The target is a YCII-related domain-containing protein from Caldilineaceae.

Target sequence: MNGPVFVFFRMRQTEAWYQLSKEEQDTLNANVEKTMVRFGGKMTLLCHSSWSDERWGAFGVVEFPDGESVRQHNIALHELNWFRYIDSETMLGTPFPA

Starting binder: SEEEKLKEKYAKLLGEAGEKIKNAKSDEEKEKAFDEFIDALVDFARAMGLSMFNSPMSLEEYLEFVRKALGKDEVNKAYEAVKEFLKERKQQ

Here is the predicted structure of the unmutated complex.
Amino acid sequence: MNGPVFVFFRMRQTEAWYQLSKEEQDTLNANVEKTMVRFGGKMTLLCHSSWSDERWGAFGVVEFPDGESVRQHNIALHELNWFRYIDSETMLGTPFPA
Amino acid sequence: SEEEKLKEKYAKLLGEAGEKIKNAKSDEEKEKAFDEFIDALVDFARAMGLSMFNSPMSLEEYLEFVRKALGKDEVNKAYEAVKEFLKERKQQ
Repeated sequence: MNGPVFVFFRMRQTEAWYQLSKEEQDTLNANVEKTMVRFGGKMTLLCHSSWSDERWGAFGVVEFPDGESVRQHNIALHELNWFRYIDSETMLGTPFPA
Repeated sequence: SEEEKLKEKYAKLLGEAGEKIKNAKSDEEKEKAFDEFIDALVDFARAMGLSMFNSPMSLEEYLEFVRKALGKDEVNKAYEAVKEFLKERKQQ
């Protein structure tokens, strides 16, 4: 993919997340942020949704410069064991043609 | 002050990472140094209360924020090394 790729995600924390200390949670979030920054990601939207959705506590959008960046970021997330602590569903899209 | 000590610490870390990028003899060394630079960049921003999770930020916006906050020559040199590294990565 030769242009920006947008990742729409919705997420919830798992039982494993709640077993982490606050310090461990902060470290994991920092490491995810580092991978996102490393691969050129920009979180353009992040919303609380627990007030209106019983399963999904948050949703958002991350813009990446290309599909390879998304691929590399996803590899890094697996190396962090991110998906043990966070359930997520994602949809990838590209801008409509002008 | 504690803020000034924090700024001196991260200016040094960023400068050292930039020098490692510039002086690296292999792609592996450059990549490791780049990761070190990103780690310091994010750590400093988070220490100042900013994160991707509370503000929309691109890498460029992170760089601009940190450069303005630190205002030091070694940070500017590190930024040039990072820009050159990213240019080389694109050509591969």

Every structure and every effect on binding described here is computed, and none is measured.

## Variant 1: position 46

In the binder's second helix, Arg46 forms a salt bridge with target Glu33 and rests against Ala30. What happens on swapping arginine 46 to glutamine?

Prediction: The swap is expected to reduce affinity, so the starting design remains the incumbent, the best so far. Gln46 hydrogen-bonds to Glu33 but loses the charge pairing and the Ala30 contact. This spot probably suits a long, positive side chain.

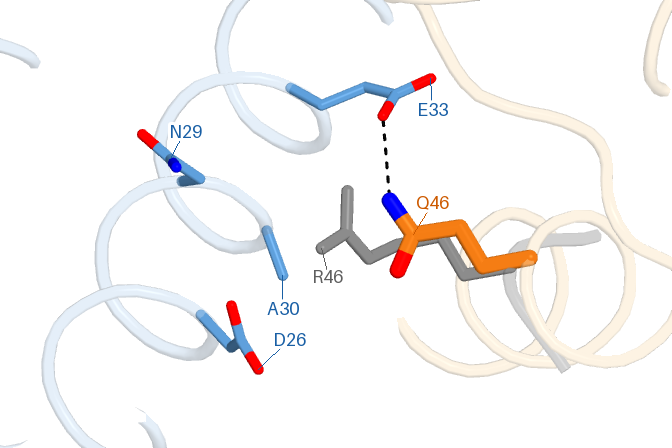
Arginine 46 to glutamine near target Ala30 and Glu33, with the old side chain gray, the new one orange and target residues blue. In every panel, a dashed line is a polar contact in that particular model; a bond that most other predictions lack is treated as absent in the text.

## Variant 2: position 61

Glu61, in the binder's third helix, pairs with target Lys42. What does shortening glutamate 61 to aspartate do?

Prediction: This is expected to enhance affinity, and Asp61 joins the incumbent. It only grazes Lys42, while binder Phe53 gains contact with target Glu33 and binder Arg89 hydrogen-bonds to the backbone of target Arg38. Any benefit may be indirect, since the local contact does not explain it.

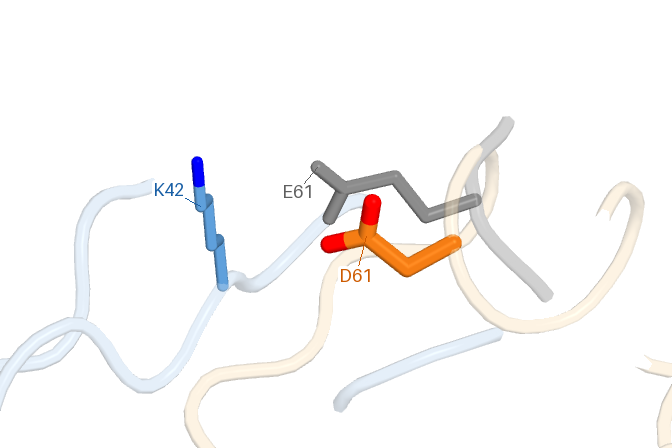
Glutamate 61 to aspartate, beside target Lys42.

## Variant 3: position 58

The binder's loop residue Ser58 lies against target Lys42. How does swapping serine 58 to glycine play out?

Prediction: Enhanced affinity is expected, and Gly58 is kept. It hardly meets target Gly41 and Lys42, but binder Asp61 now forms a salt bridge with Lys42, although the Arg89 hydrogen bond goes. Removing the side chain may give the lysine room or let the loop settle.

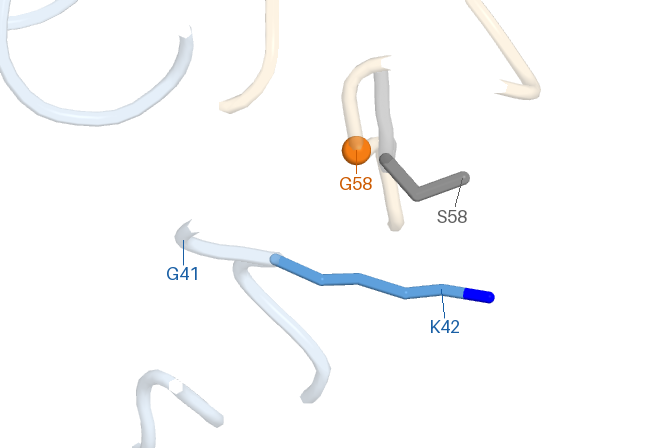
Serine 58 to glycine, near target Gly41 and Lys42.

## Variant 4: positions 38 and 42

Binder Ile38 and Val42, in the second helix, both touch target Lys34 and Val37; Ile38 also meets Arg38, and Val42 meets Glu33. What follows from swapping isoleucine 38 to tyrosine and valine 42 to tryptophan?

Prediction: The pair is expected to reduce affinity sharply, and the incumbent stands. Both rings keep the old partners, and Tyr38 adds hydrogen bonds to the target backbone. However, binder Asp39 loses its salt bridge with Arg38 as nearby charges change partners. The added bulk may disturb the fit between the helices.

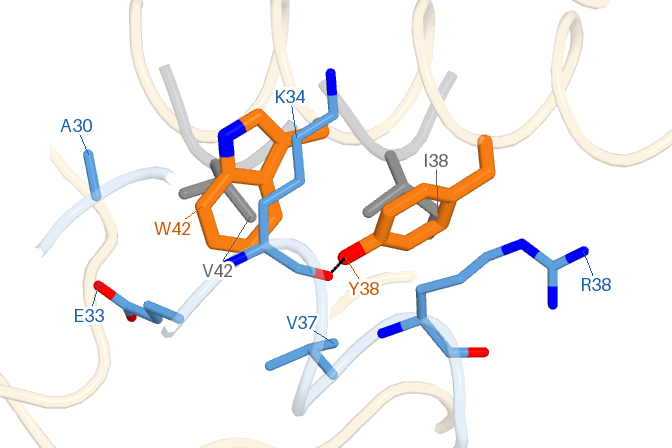
Isoleucine 38 to tyrosine and valine 42 to tryptophan, facing target Glu33, Lys34, Val37 and Arg38.

## Variant 5: position 61

The incumbent's Asp61 has a salt bridge with target Lys42. What comes of swapping aspartate 61 to serine?

Prediction: A large reduction in affinity is expected, so Asp61 stays. Ser61 makes no lasting contact with the target, and binder Arg46 lies less closely against target Glu33. A negative charge near Lys42 seems useful, with aspartate the best of the residues tried.

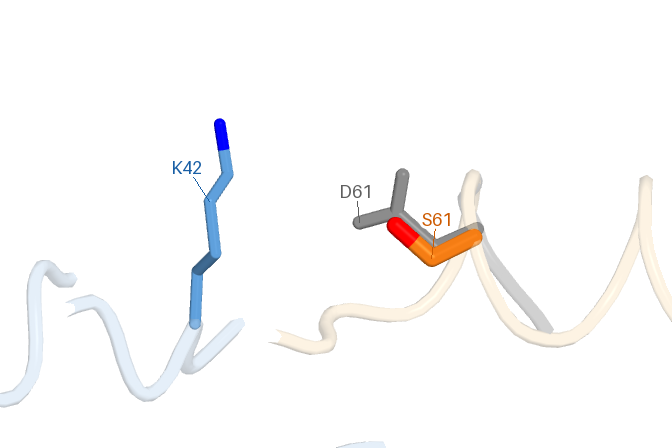
Aspartate 61 to serine, with target Lys42.

## Variant 6: positions 35 and 39

In the binder's second helix, Asp35 and Asp39 both pair with target Arg38, and Asp39 also touches Lys34. What if we swap aspartate 35 to tyrosine and aspartate 39 to tryptophan?

Prediction: These swaps are expected to reduce affinity and are dropped. Tyr35 leans on Arg38 and Trp39 on Lys34, but the salt bridges vanish, as does the one between binder Asp61 and target Lys42. Aromatic contact apparently fails to repay the lost charge pairing.

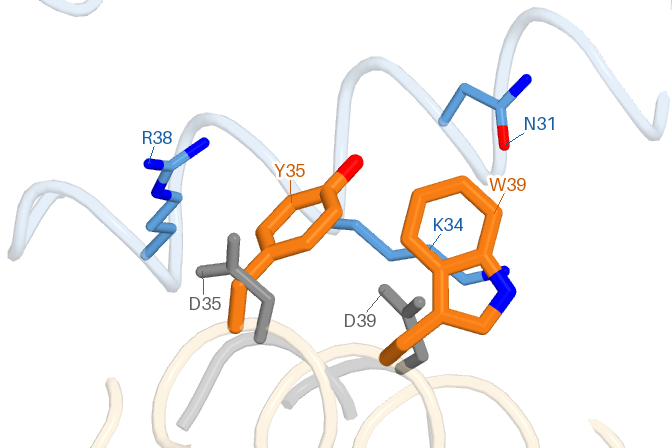
Aspartate 35 to tyrosine and aspartate 39 to tryptophan, near target Lys34 and Arg38.

## Variant 7: positions 35 and 39

The same binder aspartates still pair with target Arg38. How about aspartate 35 to lysine and aspartate 39 to glutamine?

Prediction: Affinity is expected to fall steeply, leaving the incumbent in place. The variant cannot be positioned reliably on the target, so its contacts are unknown. Removing both acids while adding a positive charge opposite Lys34 and Arg38 plausibly turns attraction into repulsion.

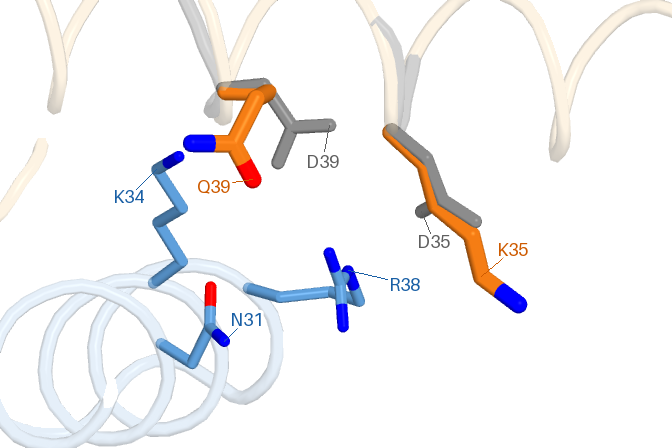
Aspartate 35 to lysine and aspartate 39 to glutamine, laid onto the earlier design's pose near target Lys34 and Arg38.

## Variant 8: positions 34 and 35

Binder Phe34, also in the second helix, rests against target Arg38, next to the salt bridge from Asp35. What is the effect of phenylalanine 34 to tyrosine with aspartate 35 to glutamine?

Prediction: Together they are expected to enhance affinity, and both enter the incumbent. Tyr34 hydrogen-bonds to the backbone of Arg38, and Gln35 also hydrogen-bonds to that residue, both lying against it. Binder Ser51 gains a hydrogen bond to target Glu33, while Asp39 loses its bridge to Arg38. Neutral polar groups seem able to serve this arginine, though neither swap can be credited alone.

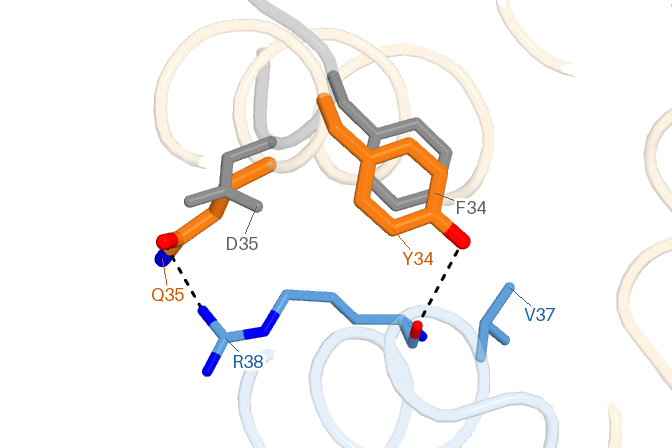
Phenylalanine 34 to tyrosine and aspartate 35 to glutamine, beside target Val37 and Arg38.

## Variant 9: position 58

The binder's Gly58 only brushes target Gly41 and Lys42. What happens with glycine 58 to tryptophan?

Prediction: The swap is expected to reduce affinity greatly, so glycine stays. Trp58 reaches Lys42, but the backbone hydrogen bond between binder Met57 and target Met43 is lost. Since glycine also outperforms serine, the loop probably needs space or backbone freedom here.

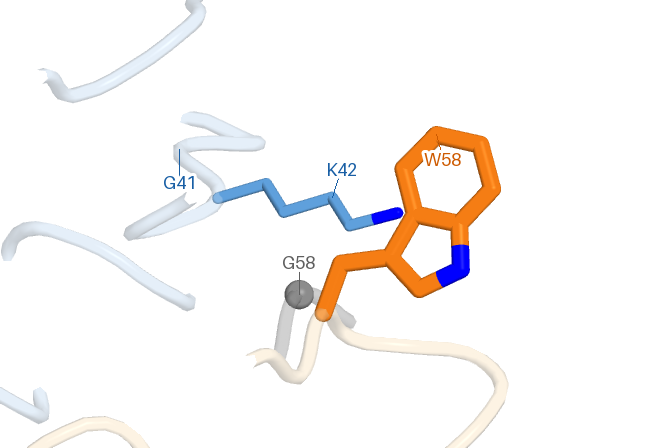
Glycine 58 to tryptophan, near target Gly41 and Lys42.

## Variant 10: positions 34 and 59

Binder Tyr34 hydrogen-bonds to the backbone of target Arg38, while Leu59, in the third helix, touches target Val37. What about returning tyrosine 34 to phenylalanine and swapping leucine 59 to arginine?

Prediction: The combination is expected to enhance affinity and becomes the incumbent. Phe34 still lies against Arg38, without the hydrogen bond. Arg59 keeps the Val37 contact and hydrogen-bonds to the backbone of Val37 and Arg38. It may be capping exposed carbonyls at the end of the target helix, though the reversion could also contribute.

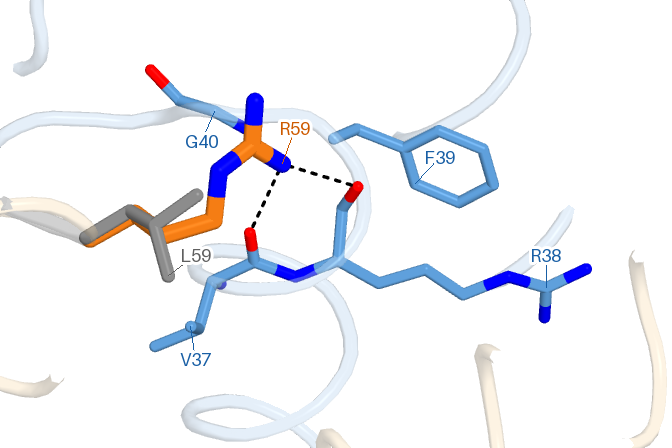
Leucine 59 to arginine, by target Val37, Arg38, Phe39 and Gly40.

## Variant 11: position 59

Binder Arg59 touches target Val37 and bonds to the backbone there and at Arg38. How does arginine 59 to lysine compare?

Prediction: A steep drop in affinity is expected, and Arg59 is retained. Lys59 loses those contacts and merely skims target Lys42, while binder Gln35 loses its hydrogen bond to Arg38. The charge is unchanged, so arginine's reach and its broad, hydrogen-bonding guanidinium group are probably what matter.

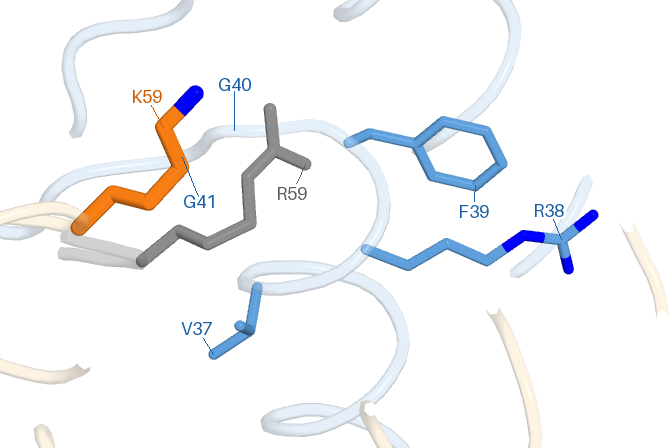
Arginine 59 to lysine, near target Val37 through Gly41.

## Variant 12: positions 52 and 53

In the binder loop, Met52 touches target Glu33, Met36 and Met43, and Phe53 touches Asn29, Glu33, Met43 and Leu46. What results from methionine 52 to proline and phenylalanine 53 to glutamate?

Prediction: This pair is expected to reduce affinity severely, and neither swap is kept. No dependable bound arrangement emerges. Proline may distort the loop, and glutamate would bring a negative charge to a largely oily patch beside Glu33.

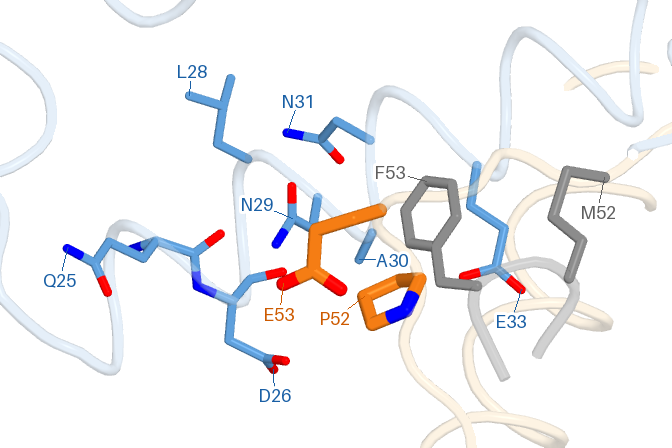
Methionine 52 to proline and phenylalanine 53 to glutamate, laid onto the earlier design's pose near target Asn29 and Glu33.

## Variant 13: positions 51 and 56

In the same binder loop, Ser51 hydrogen-bonds to target Glu33 and Pro56 sits against target Thr44. What do serine 51 to glycine and proline 56 to asparagine bring?

Prediction: Much reduced affinity is expected, so the incumbent holds. Both new residues make only glancing contact, and binder Met57 loses its backbone bond to target Met43, despite Asp61 regaining its bridge to Lys42. The loop may become too flexible to lie along the target strand.

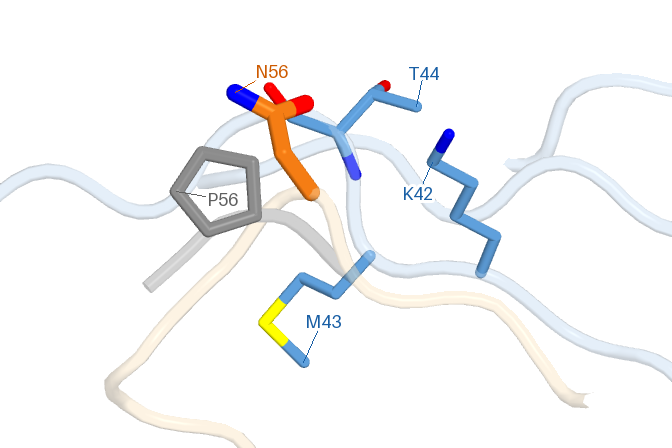
Proline 56 to asparagine, beside target Lys42, Met43 and Thr44.

## Variant 14: positions 38 and 62

Binder Ile38 touches target Lys34, Val37 and Arg38. Tyr62, in the third helix, hydrogen-bonds to target Glu33 and also covers Val37. What if we swap isoleucine 38 to tyrosine and tyrosine 62 to arginine?

Prediction: The swaps are expected to reduce affinity heavily and are set aside. The binder's placement becomes too uncertain to read contacts. Both change the fit around Val37, and crowding by Tyr38 would agree with variant 4, but that swap is never tested alone.

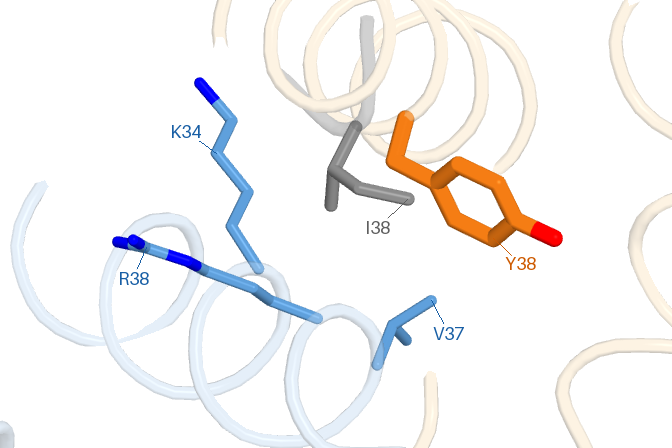
Isoleucine 38 to tyrosine, facing target Lys34, Val37 and Arg38.

## Variant 15: position 46

In the current incumbent, Arg46 forms salt bridges with target Asp26 and Glu33 and touches Ala30. How does arginine 46 to glutamine fare in this setting?

Prediction: This time the expected reduction in affinity is large, and Arg46 stays. Gln46 keeps only a hydrogen bond to Glu33. The penalty may exceed that in variant 1 because the arginine now engages Asp26 as well.

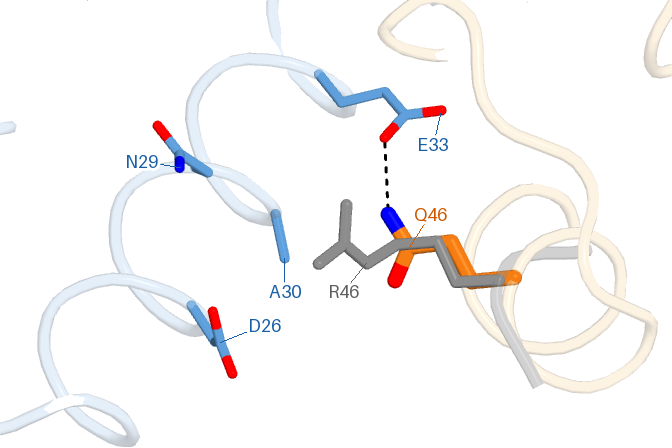
Arginine 46 to glutamine, near target Asp26, Ala30 and Glu33.

## Variant 16: positions 35 and 53

Binder Gln35 hydrogen-bonds to target Arg38, while Phe53 spans target Asn29, Glu33, Met43 and Leu46. What comes of glutamine 35 to glutamate with phenylalanine 53 to valine?

Prediction: The pair is expected to reduce affinity, so the incumbent is unchanged. Glu35 makes a salt bridge with Arg38, but Val53 reaches only Leu46, and binder Ser51 loses its hydrogen bond to Glu33. The lost ring contacts may outweigh the new charge pair, though the effects cannot be separated.

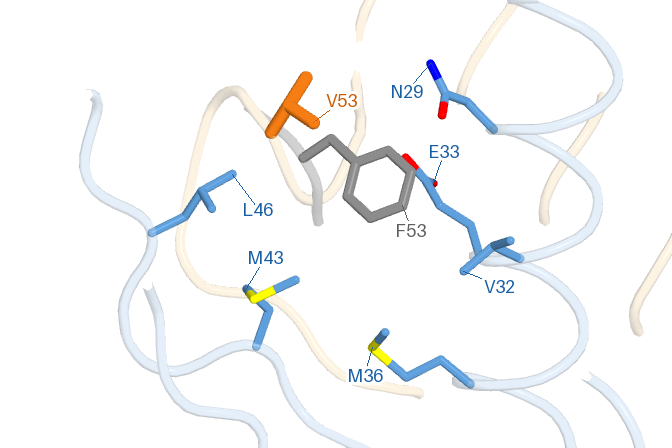
Phenylalanine 53 to valine, among target Asn29, Glu33, Met43 and Leu46.

## What the target wants

The best design is variant 10, which carries aspartate 35 to glutamine, serine 58 to glycine, leucine 59 to arginine and glutamate 61 to aspartate. Its interface is modelled with confidence, and it is expected to bind much more tightly than the starting design.

Best binder: SEEEKLKEKYAKLLGEAGEKIKNAKSDEEKEKAFQEFIDALVDFARAMGLSMFNSPMGREDYLEFVRKALGKDEVNKAYEAVKEFLKERKQQ

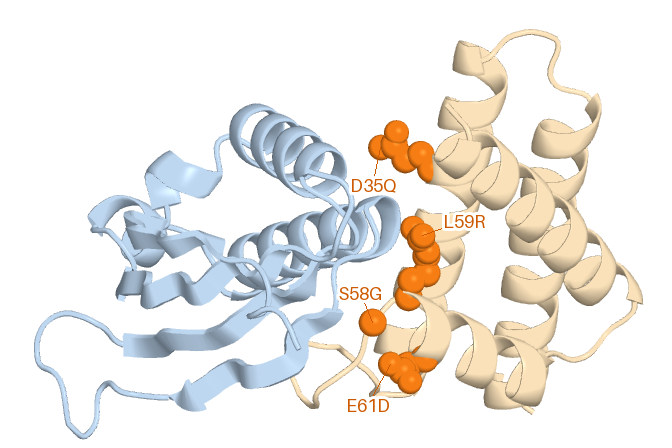
The final complex, with the target pale blue, the binder pale orange and side chains that differ from the start as orange spheres.

Along the target helix, the predictions favor binder arginines at 46, facing Asp26 and Glu33, and at 59, reaching the backbone of Val37 and Arg38. Between them, the binder's compact Ile38 and Val42 and its aromatic Tyr62 cover target Val37. Target Lys34 and Arg38 suit acidic or neutral polar partners, here binder Glu31, Gln35, Asp39 and Asp43, with Phe34 alongside.

In the binder loop, the predictions favor keeping hydrophobic Met52 and Phe53 over target Met36, Met43 and Leu46, with Ser51 bonding to Glu33. Pro56 and Gly58 appear to help Met57 pair its backbone with target Met43. Aspartate is preferred at binder position 61, although its bridge to target Lys42 comes and goes and is not a steady contact in the final model.

The predictions argue against replacing Arg46 with glutamine, Arg59 with lysine or Asp61 with serine, and against bulk at 58. Less certainly, because these swaps come in pairs, they discourage large rings at 38 and 42, a positive charge at 35, a small or charged residue at 53, and loosening the loop at 51 and 56.